# A nanobody against interleukin-1

The target, an interleukin-1 from an odd-toed ungulate: MCSLPMARYYIIKDADQKSLYLKAGQLLVGDPDSDNCCAEKICILPNRGLDRTKVPIFLGIQGGSRCLACVETGDGPSLQLEDVNIEDLYKGGEEATRFTFFQRSMGSAFRLEAAAWPGWFLCGPAEPQQPVRLTKESEPSPCTEFYFEQSR

The starting nanobody: EVQLVESGGGLVQAGGSLRLSCAASGRTSDLFAVGWFRQAPGKERTFVARILLFYDVTYYADSVKGRFTISRDNAKNTVYLQMNSLKPEDTAIYYCAAKEWGTPEDEYQYWGQGTQVTVSS

Predicted structure:
């Protein structure tokens, strides 16, 4: 059973109805019940300091106490989970670009583009129970398409 | 649940101005955008303007750009459509609509009952 705080939260699913969930400090895509886990409730807040027409957002986990970040690794960006409060980012955190994703609509789905790394998108690999990662777009891929479901 | 109530419609002469209001009540904290649509007699409902609530980004149909302005007052949970330089072609029922975060691109979840705007020559 999942216990959730009172806040604006979303369950994020891929095109195959696999959910984002947390296990052993990693954000995975798959069937959380198979790992004795619950779907992670993702906290979303706007970044008002970037090009607002691109719908820039922060993505938080664990009630917004940690956030998804895009960090440089010699071979391109990598997705990391950093211990930063999403509300601190919202209140005017400087250098917030590494925590920002552009929420791009694609019909009924959304893609999440790393603001600091144009052309790189959040990706849920097809293999179940694998970590969410960033992938470079050379062409649109179903692994970058997500659906947001409001938490009840 | 969100409820939307339009007001401010009426009869106005061509070249005149009118301000429409859309008051939102209920669970308004999850709303992403509010828009105005209009429907002339015998025609399909068409987009007029929209505002992204937390970003204050506005979009307009080409037919109203420069004449209409969408704005909001967060203290009153109200979105306005200021209509200037009105033309007989602007005659329609104007609907307020709202959508939550994560709603598919051209979908609006909540609709008001509409307010009539009539522009006489």
């Amino acid at each position: 059973m999942c216990s959730l705080p009172m806040a604006r939260y979303y369950i994020i699913k891929d095109a195959d109805q696999k959910s984002l969930y947390l296990k052993a400090g990693q954000l995975l895509v798959g069937d959380p019940d198979s790992d004795n886990c619950c779907a992670e409730k993702i906290c979303i807040l706007p970044n008002r300091g970037l090009d607002r027409t691109k719908v820039p957002i922060f993505l938080g986990i664990q009630g917004g106490s940690r956030c998804l970040a895009c960090v440089e690794t010699g071979d391109g960006p990598s997705l990391q989970l950093e211990d930063v409060n999403i509300e601190d980012l919202y209140k005017g955190g400087e250098e917030a670009t590494r925590f920002t994703f552009f929420q791009r609509s694609m019909g009924s789905a959304f893609r999440l583009e790393a603001a600091a790394w144009p052309g790189w998108f959040l990706c849920g690999p097809a293999e179940p129970q694998q970590p969410v990662r960033l992938t470079k777009e050379s062409e649109p891929s179903p692994c970058t398409e997500f659906y947001f479901e409001q938490s009840r | 649940e969100v409820q939307l109530v339009e007001s401010g419609g009426g009869l106005v002469q061509a070249g005149g101005s009118l301000r429409l209001s859309c008051a939102a009540s209920g669970r308004t904290s999850d709303l992403f955008a509010v828009g105005w649509f209009r429907q002339a007699p015998g025609k399909e409902r068409t987009f007029v303007a929209r505002i992204l609530l937390f970003y204050d980004v506005t979009y307009y149909a080409d037919s109203v750009k420069g004449r209409f302005t969408i704005s909001r007052d967060n203290a009153k949970n109200t979105v306005y459509l200021q209509m200037n330089s009105l033309k007989p072609e602007d005659t329609a029922i104007y609907y307020c609509a709202a959508k939550e975060w994560g709603t598919p691109e051209d979908e609006y979840q909540y609709w008001g009952q509409g307010t009539q705007v009539t522009v006489s020559s």

The site spans strands, loops and a short helical stretch of the target. The binder's CDR1 lies by target Arg8 and Val55, and CDR2 meets Pro46 and the segment from Arg52 to Pro56. CDR3 reaches from target Tyr10, Ile57 and Gln150 to Ser105, Gly107 and Ser108. Both chains are numbered sequentially, without an antibody numbering scheme.

All structures and all gains or losses in binding are computed, and none has been checked by experiment. Each round alters the best design so far, called the incumbent.

## The bases of CDR2 and CDR3

Round 1 tests L52M in CDR2, where the binder's Leu52 only grazes target Val55. Predicted binding is greatly reduced, and the change is dropped. The variant has no reliable placement on the target. So light a contact hardly explains the loss, but the branched leucine may support the loop's shape in a way that flexible methionine cannot.

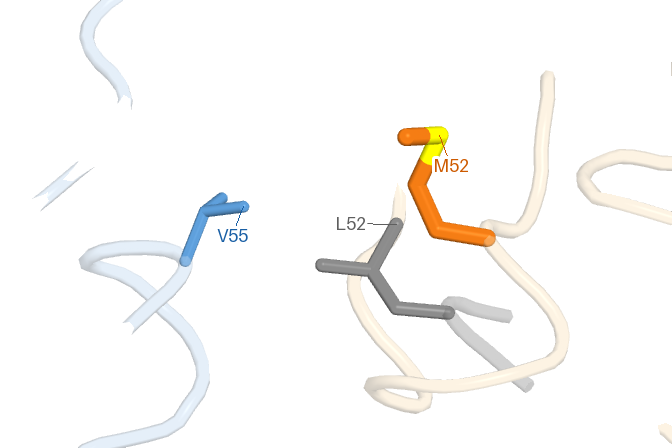
L52M near target Val55, with the old side chain gray, the new one orange and target residues blue, as in all the close-ups. Dashes in these pictures mark polar contacts in a single prediction; the text counts only contacts that most of the models share.

In round 2, E100L replaces a CDR3 glutamate that hydrogen-bonds to target Gln150. Predicted binding improves, and this design becomes the incumbent. Leu100 has no lasting contact with the target, and the binder's Trp101 loses its packing against target Tyr10. The contacts therefore do not explain the gain. Possibly the hydrogen bond was too weak to repay the cost of drawing a carboxylate out of water.

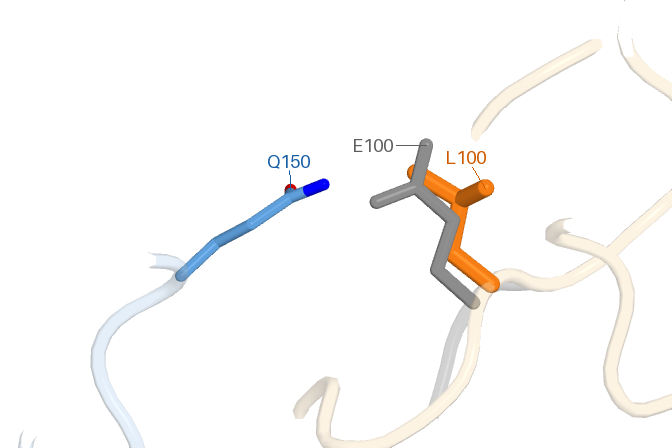
E100L beside target Gln150.

Round 3 makes G102P. The binder's Gly102 sits at the edge of contact with target Tyr10, Gln103, Phe110 and Phe148. The result is a large reduction in predicted binding, and the incumbent stands. No dependable complex emerges. Proline restricts the backbone and removes its amide hydrogen, either of which could disturb the path of CDR3.

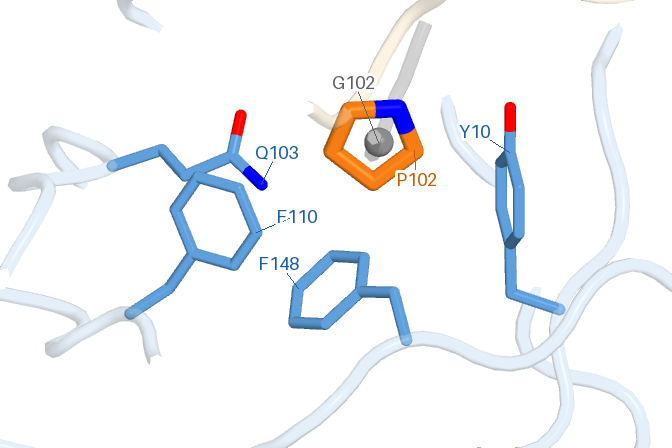
G102P among target Tyr10, Gln103, Phe110 and Phe148.

## CDR1 and the target's amino terminus

The change in round 4 is S29E, at a binder serine that in the incumbent brushes target Met6 and Arg8. Predicted binding is essentially unchanged, so serine stays. Glu29 makes a backbone hydrogen bond to Arg8 but no salt bridge, while the binder's Asp56 loses its salt bridge with target Arg48. The gain and the loss may offset each other.

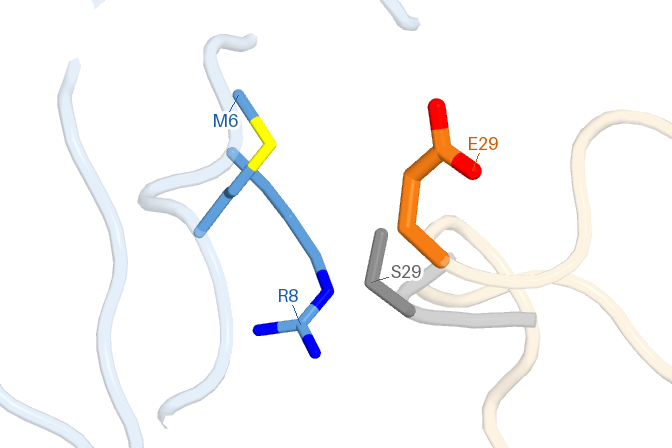
S29E with target Met6 and Arg8.

Round 5 moves next door with D30G, removing a binder aspartate in marginal contact with target Arg8. Again predicted binding holds level, and the change is not kept. Gly30 makes only faint contact with target Met6 and Ala7. The aspartate seems to contribute little in this design, despite the opposite charge nearby.

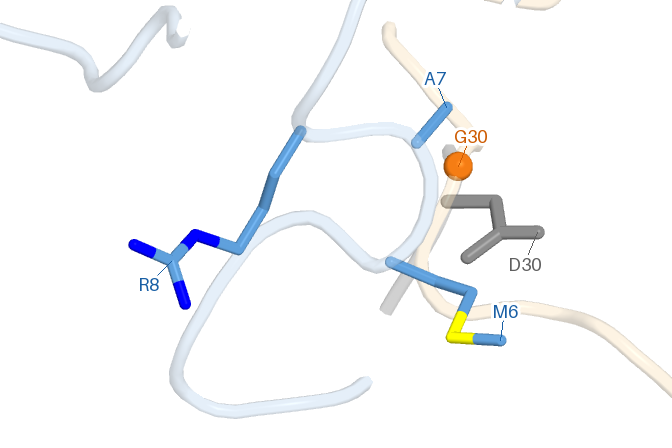
D30G alongside target Met6, Ala7 and Arg8.

## Around target Pro46 and Phe110

Round 6 combines F54Y and Y55F in CDR2. The binder's Phe54 rests against target Pro5 and Pro46 and makes a backbone hydrogen bond to Arg48. Its Tyr55 nestles among target Pro46, Arg52, Val55 and Pro56, with a backbone hydrogen bond to Arg52 and another bond to the main chain of Pro56. Predicted binding is sharply reduced, and both changes are discarded. The variant's position on the target is uncertain. Losing the Tyr55 hydroxyl, the likely partner of the Pro56 backbone, is a plausible cause, but the added hydroxyl at 54 could also be responsible.

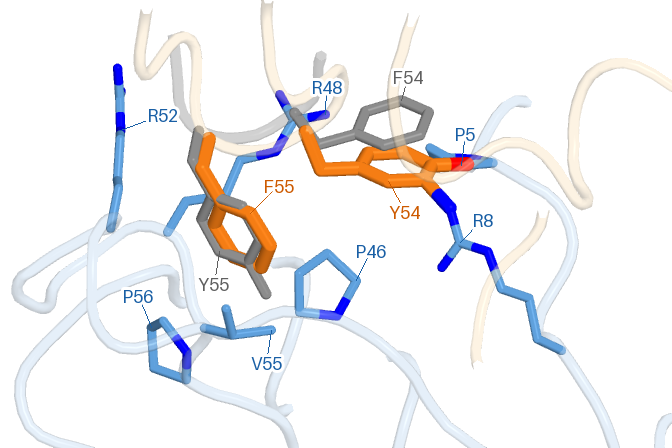
F54Y and Y55F with target Pro5, Pro46, Arg48, Arg52, Val55 and Pro56.

Round 7 tries T103L in CDR3, where the threonine just reaches target Phe110. The incumbent survives, because predicted binding is heavily reduced. Leu103 gets no better hold on Phe110, and the binder's Glu105 loses its hydrogen bonds and packing with target Gly107. Threonine may help set the course of the loop, so that replacing it is felt farther along.

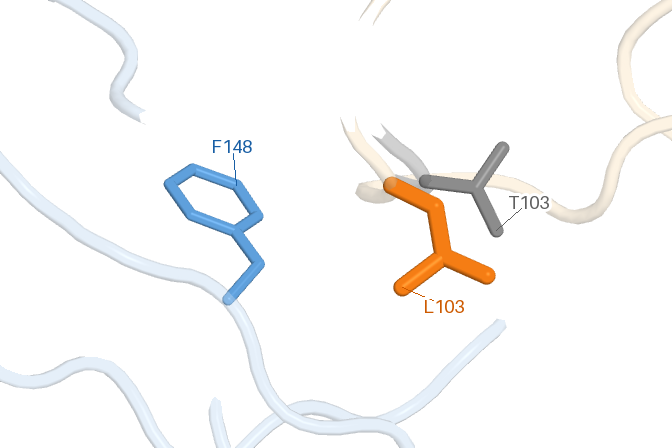
T103L shown with target Phe148.

In round 8, F54Q removes the binder ring that lies against target Pro5 and Pro46. Predicted binding shows no real change, and Phe54 remains. Gln54 keeps the Pro5 contact and the backbone hydrogen bond to target Arg48, though it gives up the packing against Pro46. An aromatic ring appears to be dispensable here.

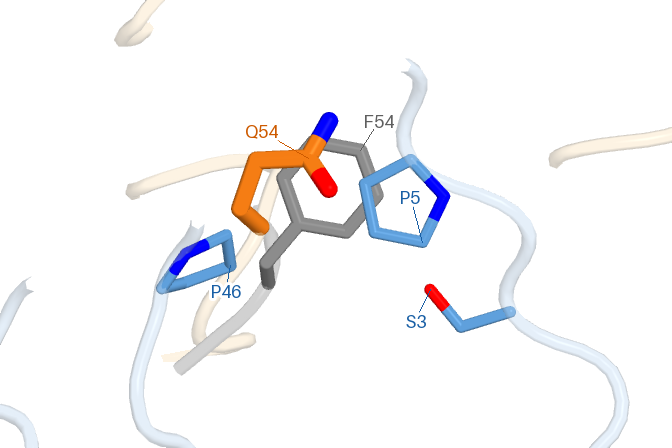
F54Q near target Ser3, Pro5 and Pro46.

Round 9 introduces Y55H, replacing the binder tyrosine held between target Pro46, Arg52, Val55 and Pro56. A large reduction in predicted binding follows, and the change is rejected. No trustworthy arrangement of the two proteins is found. Histidine is aromatic and can form hydrogen bonds, but it is probably too short to fill the space and reach the Pro56 backbone.

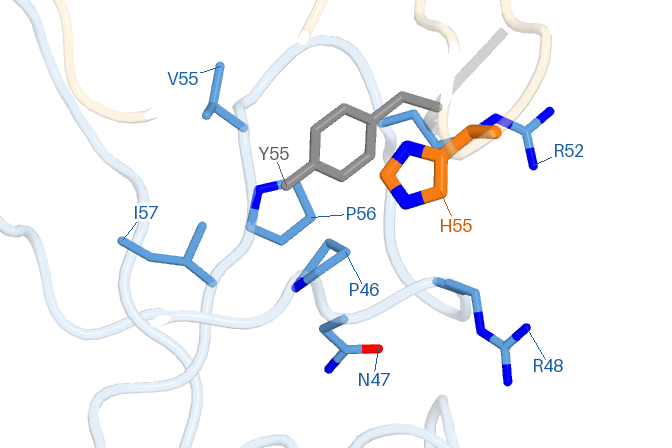
Y55H among target Pro46, Arg48, Arg52, Val55 and Pro56.

Round 10 puts Y55N at the same position, where tyrosine provides both packing and a bond to the backbone of target Pro56. Predicted binding is severely reduced, leaving the incumbent in place. This variant also lacks a credible binding position. Asparagine offers a polar end, but presumably too little reach and too little surface for the target's prolines and valine.

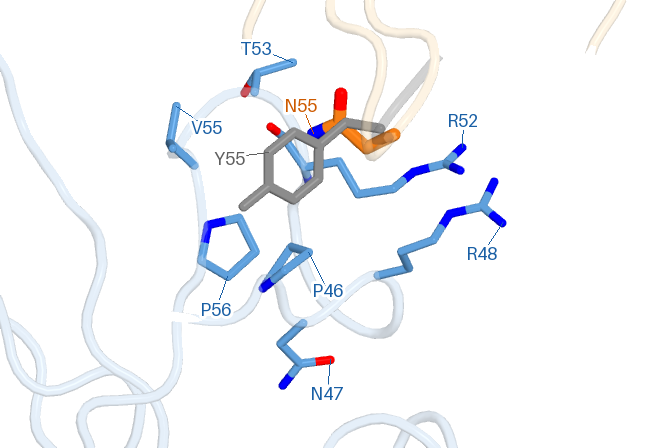
Y55N laid onto the incumbent's pose, with target Pro46, Arg52, Val55 and Pro56.

## The target's Val55 patch and Gly107 loop

Round 11 pairs F32V with E105L. The binder's Phe32, in CDR1, leans on target Val55. Its Glu105, in CDR3, lies along target Ser105 and Gly107 and hydrogen-bonds to the Gly107 backbone through both main chain and side chain. Predicted binding is greatly reduced, and neither change is carried forward. The complex cannot be modelled with confidence. Valine may fall short of Val55, and leucine has no side-chain group for hydrogen bonding, but their effects cannot be separated.

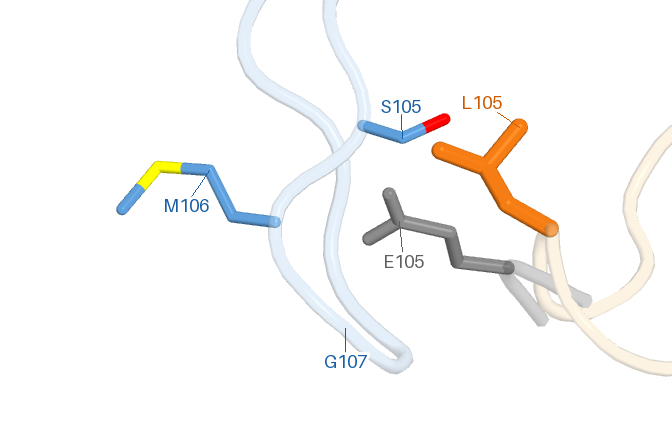
E105L laid onto the incumbent's pose, beside target Ser105, Met106 and Gly107.

Round 12 brings together R27A and W101Y. The binder's Arg27 has no persistent target contact, whereas Trp101 covers target Pro46 and Ile57 and makes a backbone hydrogen bond to Tyr10. The pair reduces predicted binding by a wide margin and is set aside. No convincing docked structure results. Shrinking the broad indole is the likelier cause, although an indirect role for Arg27 is not excluded.

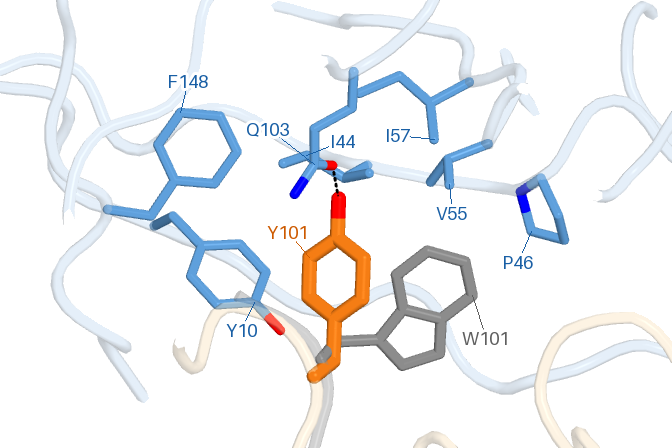
W101Y with target Tyr10, Ile44, Pro46, Val55 and Ile57.

With Y55R, round 13 returns to the binder tyrosine that fits against target Pro46, Arg52, Val55 and Pro56. Predicted binding is far below the incumbent's, and tyrosine stays. The variant has no well-defined position. Arginine has ample length, but it lacks the phenolic ring and brings positive charge close to target Arg48 and Arg52. The substitutions at 55 together suggest a need for both the ring and its hydroxyl.

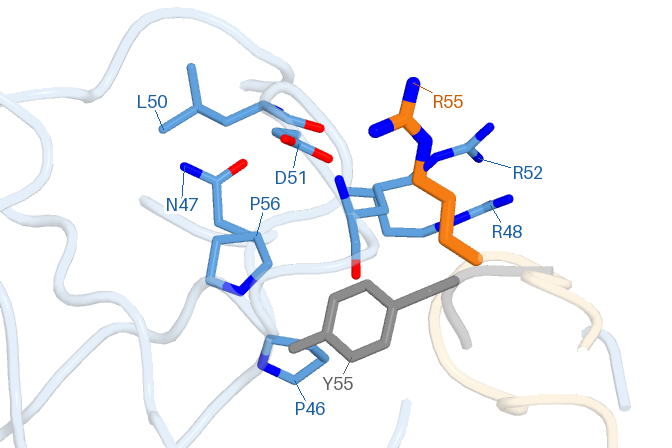
Y55R laid onto the incumbent's pose, near target Pro46, Arg48, Arg52 and Pro56.

Round 14 tests E105V alone, at the binder glutamate that contacts target Ser105 and bonds to Gly107. Predicted binding is reduced, and the change is not adopted. Val105 only skims those residues, and the hydrogen bonds are gone. New packing of binder Asp30 against target Gln150, and of Trp101 against Tyr10, does not compensate. A short, branched, nonpolar side chain seems poorly suited to this polar loop.

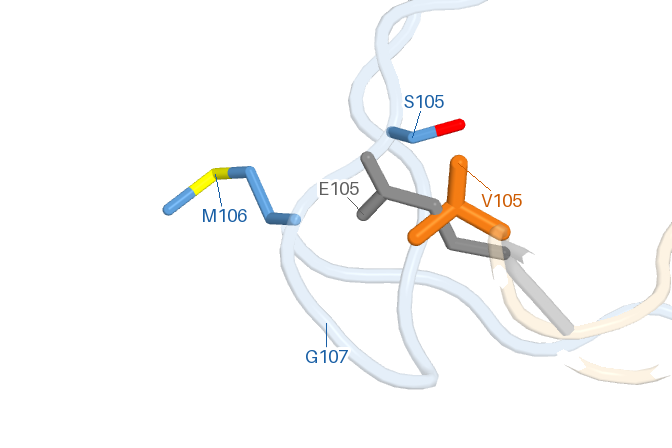
E105V beside target Ser105, Met106 and Gly107.

In round 15, P104V replaces the binder proline that rests on target Ser108. There is a steep reduction in predicted binding, so the incumbent holds. Val104 still meets Ser108, but neighboring Glu105 loses its hydrogen bonds and packing with target Gly107. As with T103L, the effect appears away from the changed residue, suggesting that proline's rigid ring presents Glu105 to the target.

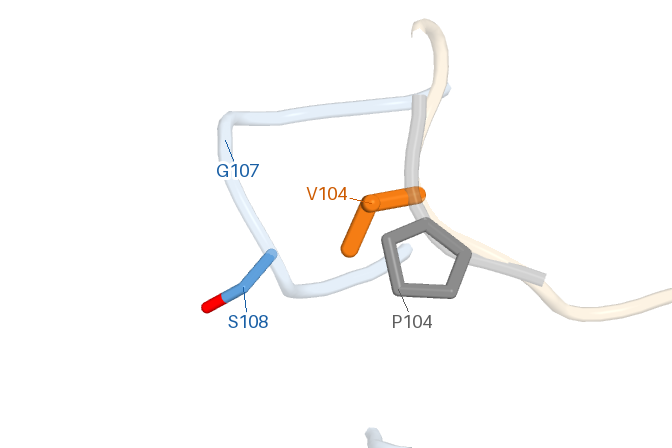
P104V next to target Gly107 and Ser108.

## The strand face and Arg8

Round 16 makes G102F, at the CDR3 glycine lying loosely by target Tyr10, Gln103, Phe110 and Phe148. Predicted binding is improved, and the variant takes over as incumbent. Phe102 fits snugly against all of these and target Ile44. The ring probably fills a largely hydrophobic hollow that glycine left empty, without constraining the backbone as proline does. This apparently outweighs the loss of binder Asp56's salt bridge with target Arg48, and of Glu105's packing and side-chain bond with target Gly107.

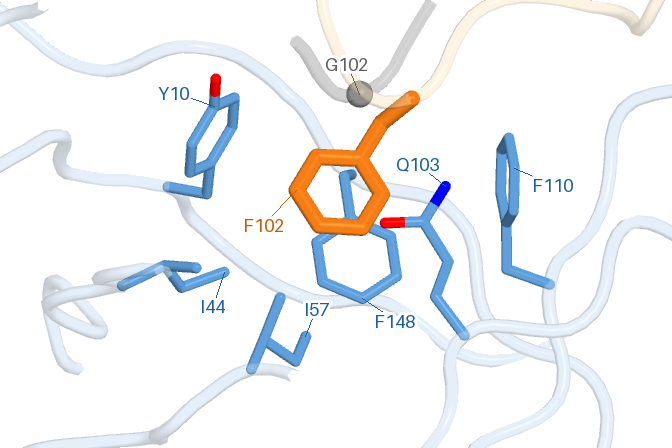
G102F among target Tyr10, Ile44, Ile57, Gln103, Phe110 and Phe148.

Round 17 combines L31W and F54D. The binder's Leu31 makes no stable target contact, and Phe54 now lies against target Leu4 and Pro46. Together the changes improve predicted binding, and both are kept. Asp54 forms a salt bridge with target Arg8, stays against Pro46 and makes a backbone hydrogen bond to Arg48. Trp31 touches Arg8 only lightly, and binder Ser29 gains a backbone hydrogen bond to it. An acid suits a position flanked by target arginines, but neither change is tested alone, so the credit belongs to the pair.

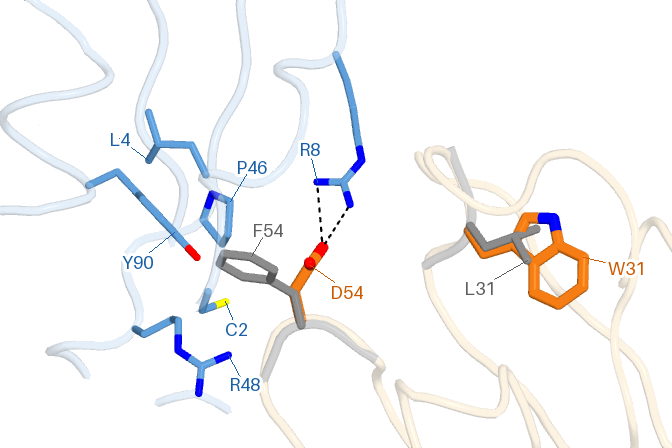
L31W and F54D with target Leu4, Arg8, Pro46 and Arg48.

## The whole interface

The best design carries L31W, F54D, E100L and G102F. Its predicted binding is greatly improved over the start, and its interface is modelled with confidence.

Its sequence: EVQLVESGGGLVQAGGSLRLSCAASGRTSDWFAVGWFRQAPGKERTFVARILLDYDVTYYADSVKGRFTISRDNAKNTVYLQMNSLKPEDTAIYYCAAKLWFTPEDEYQYWGQGTQVTVSS

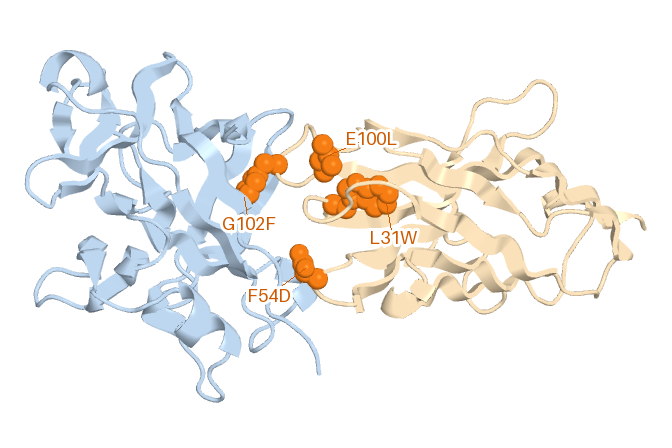
The final complex, with the target pale blue, the binder pale orange and the side chains that differ from the start as orange spheres.

The predictions favor an interface built on aromatic binder residues. Tyr55 fits between target Pro46 and Pro56, and Phe102 occupies the hollow by target Tyr10, Ile44, Phe110 and Phe148. Trp101, against target Arg8, Val55 and Ile57, and Phe32, against Val55, are also worth keeping, though each is replaced only alongside another change. Binder Val57 adds packing against target Arg52 and Thr53.

At the margins, the predictions favor Asp54 facing target Arg8, in company with Trp31, and leucine over glutamate at binder position 100. They also favor the binder's Thr103, Pro104 and Glu105 left intact, preserving the backbone bond to target Gly107. Binder positions 29 and 30 tolerate the changes tried. The things to avoid are replacing Tyr55, putting proline at 102 or valine at 105, and assuming that a residue with little target contact, such as Leu52 or Thr103, is free to change.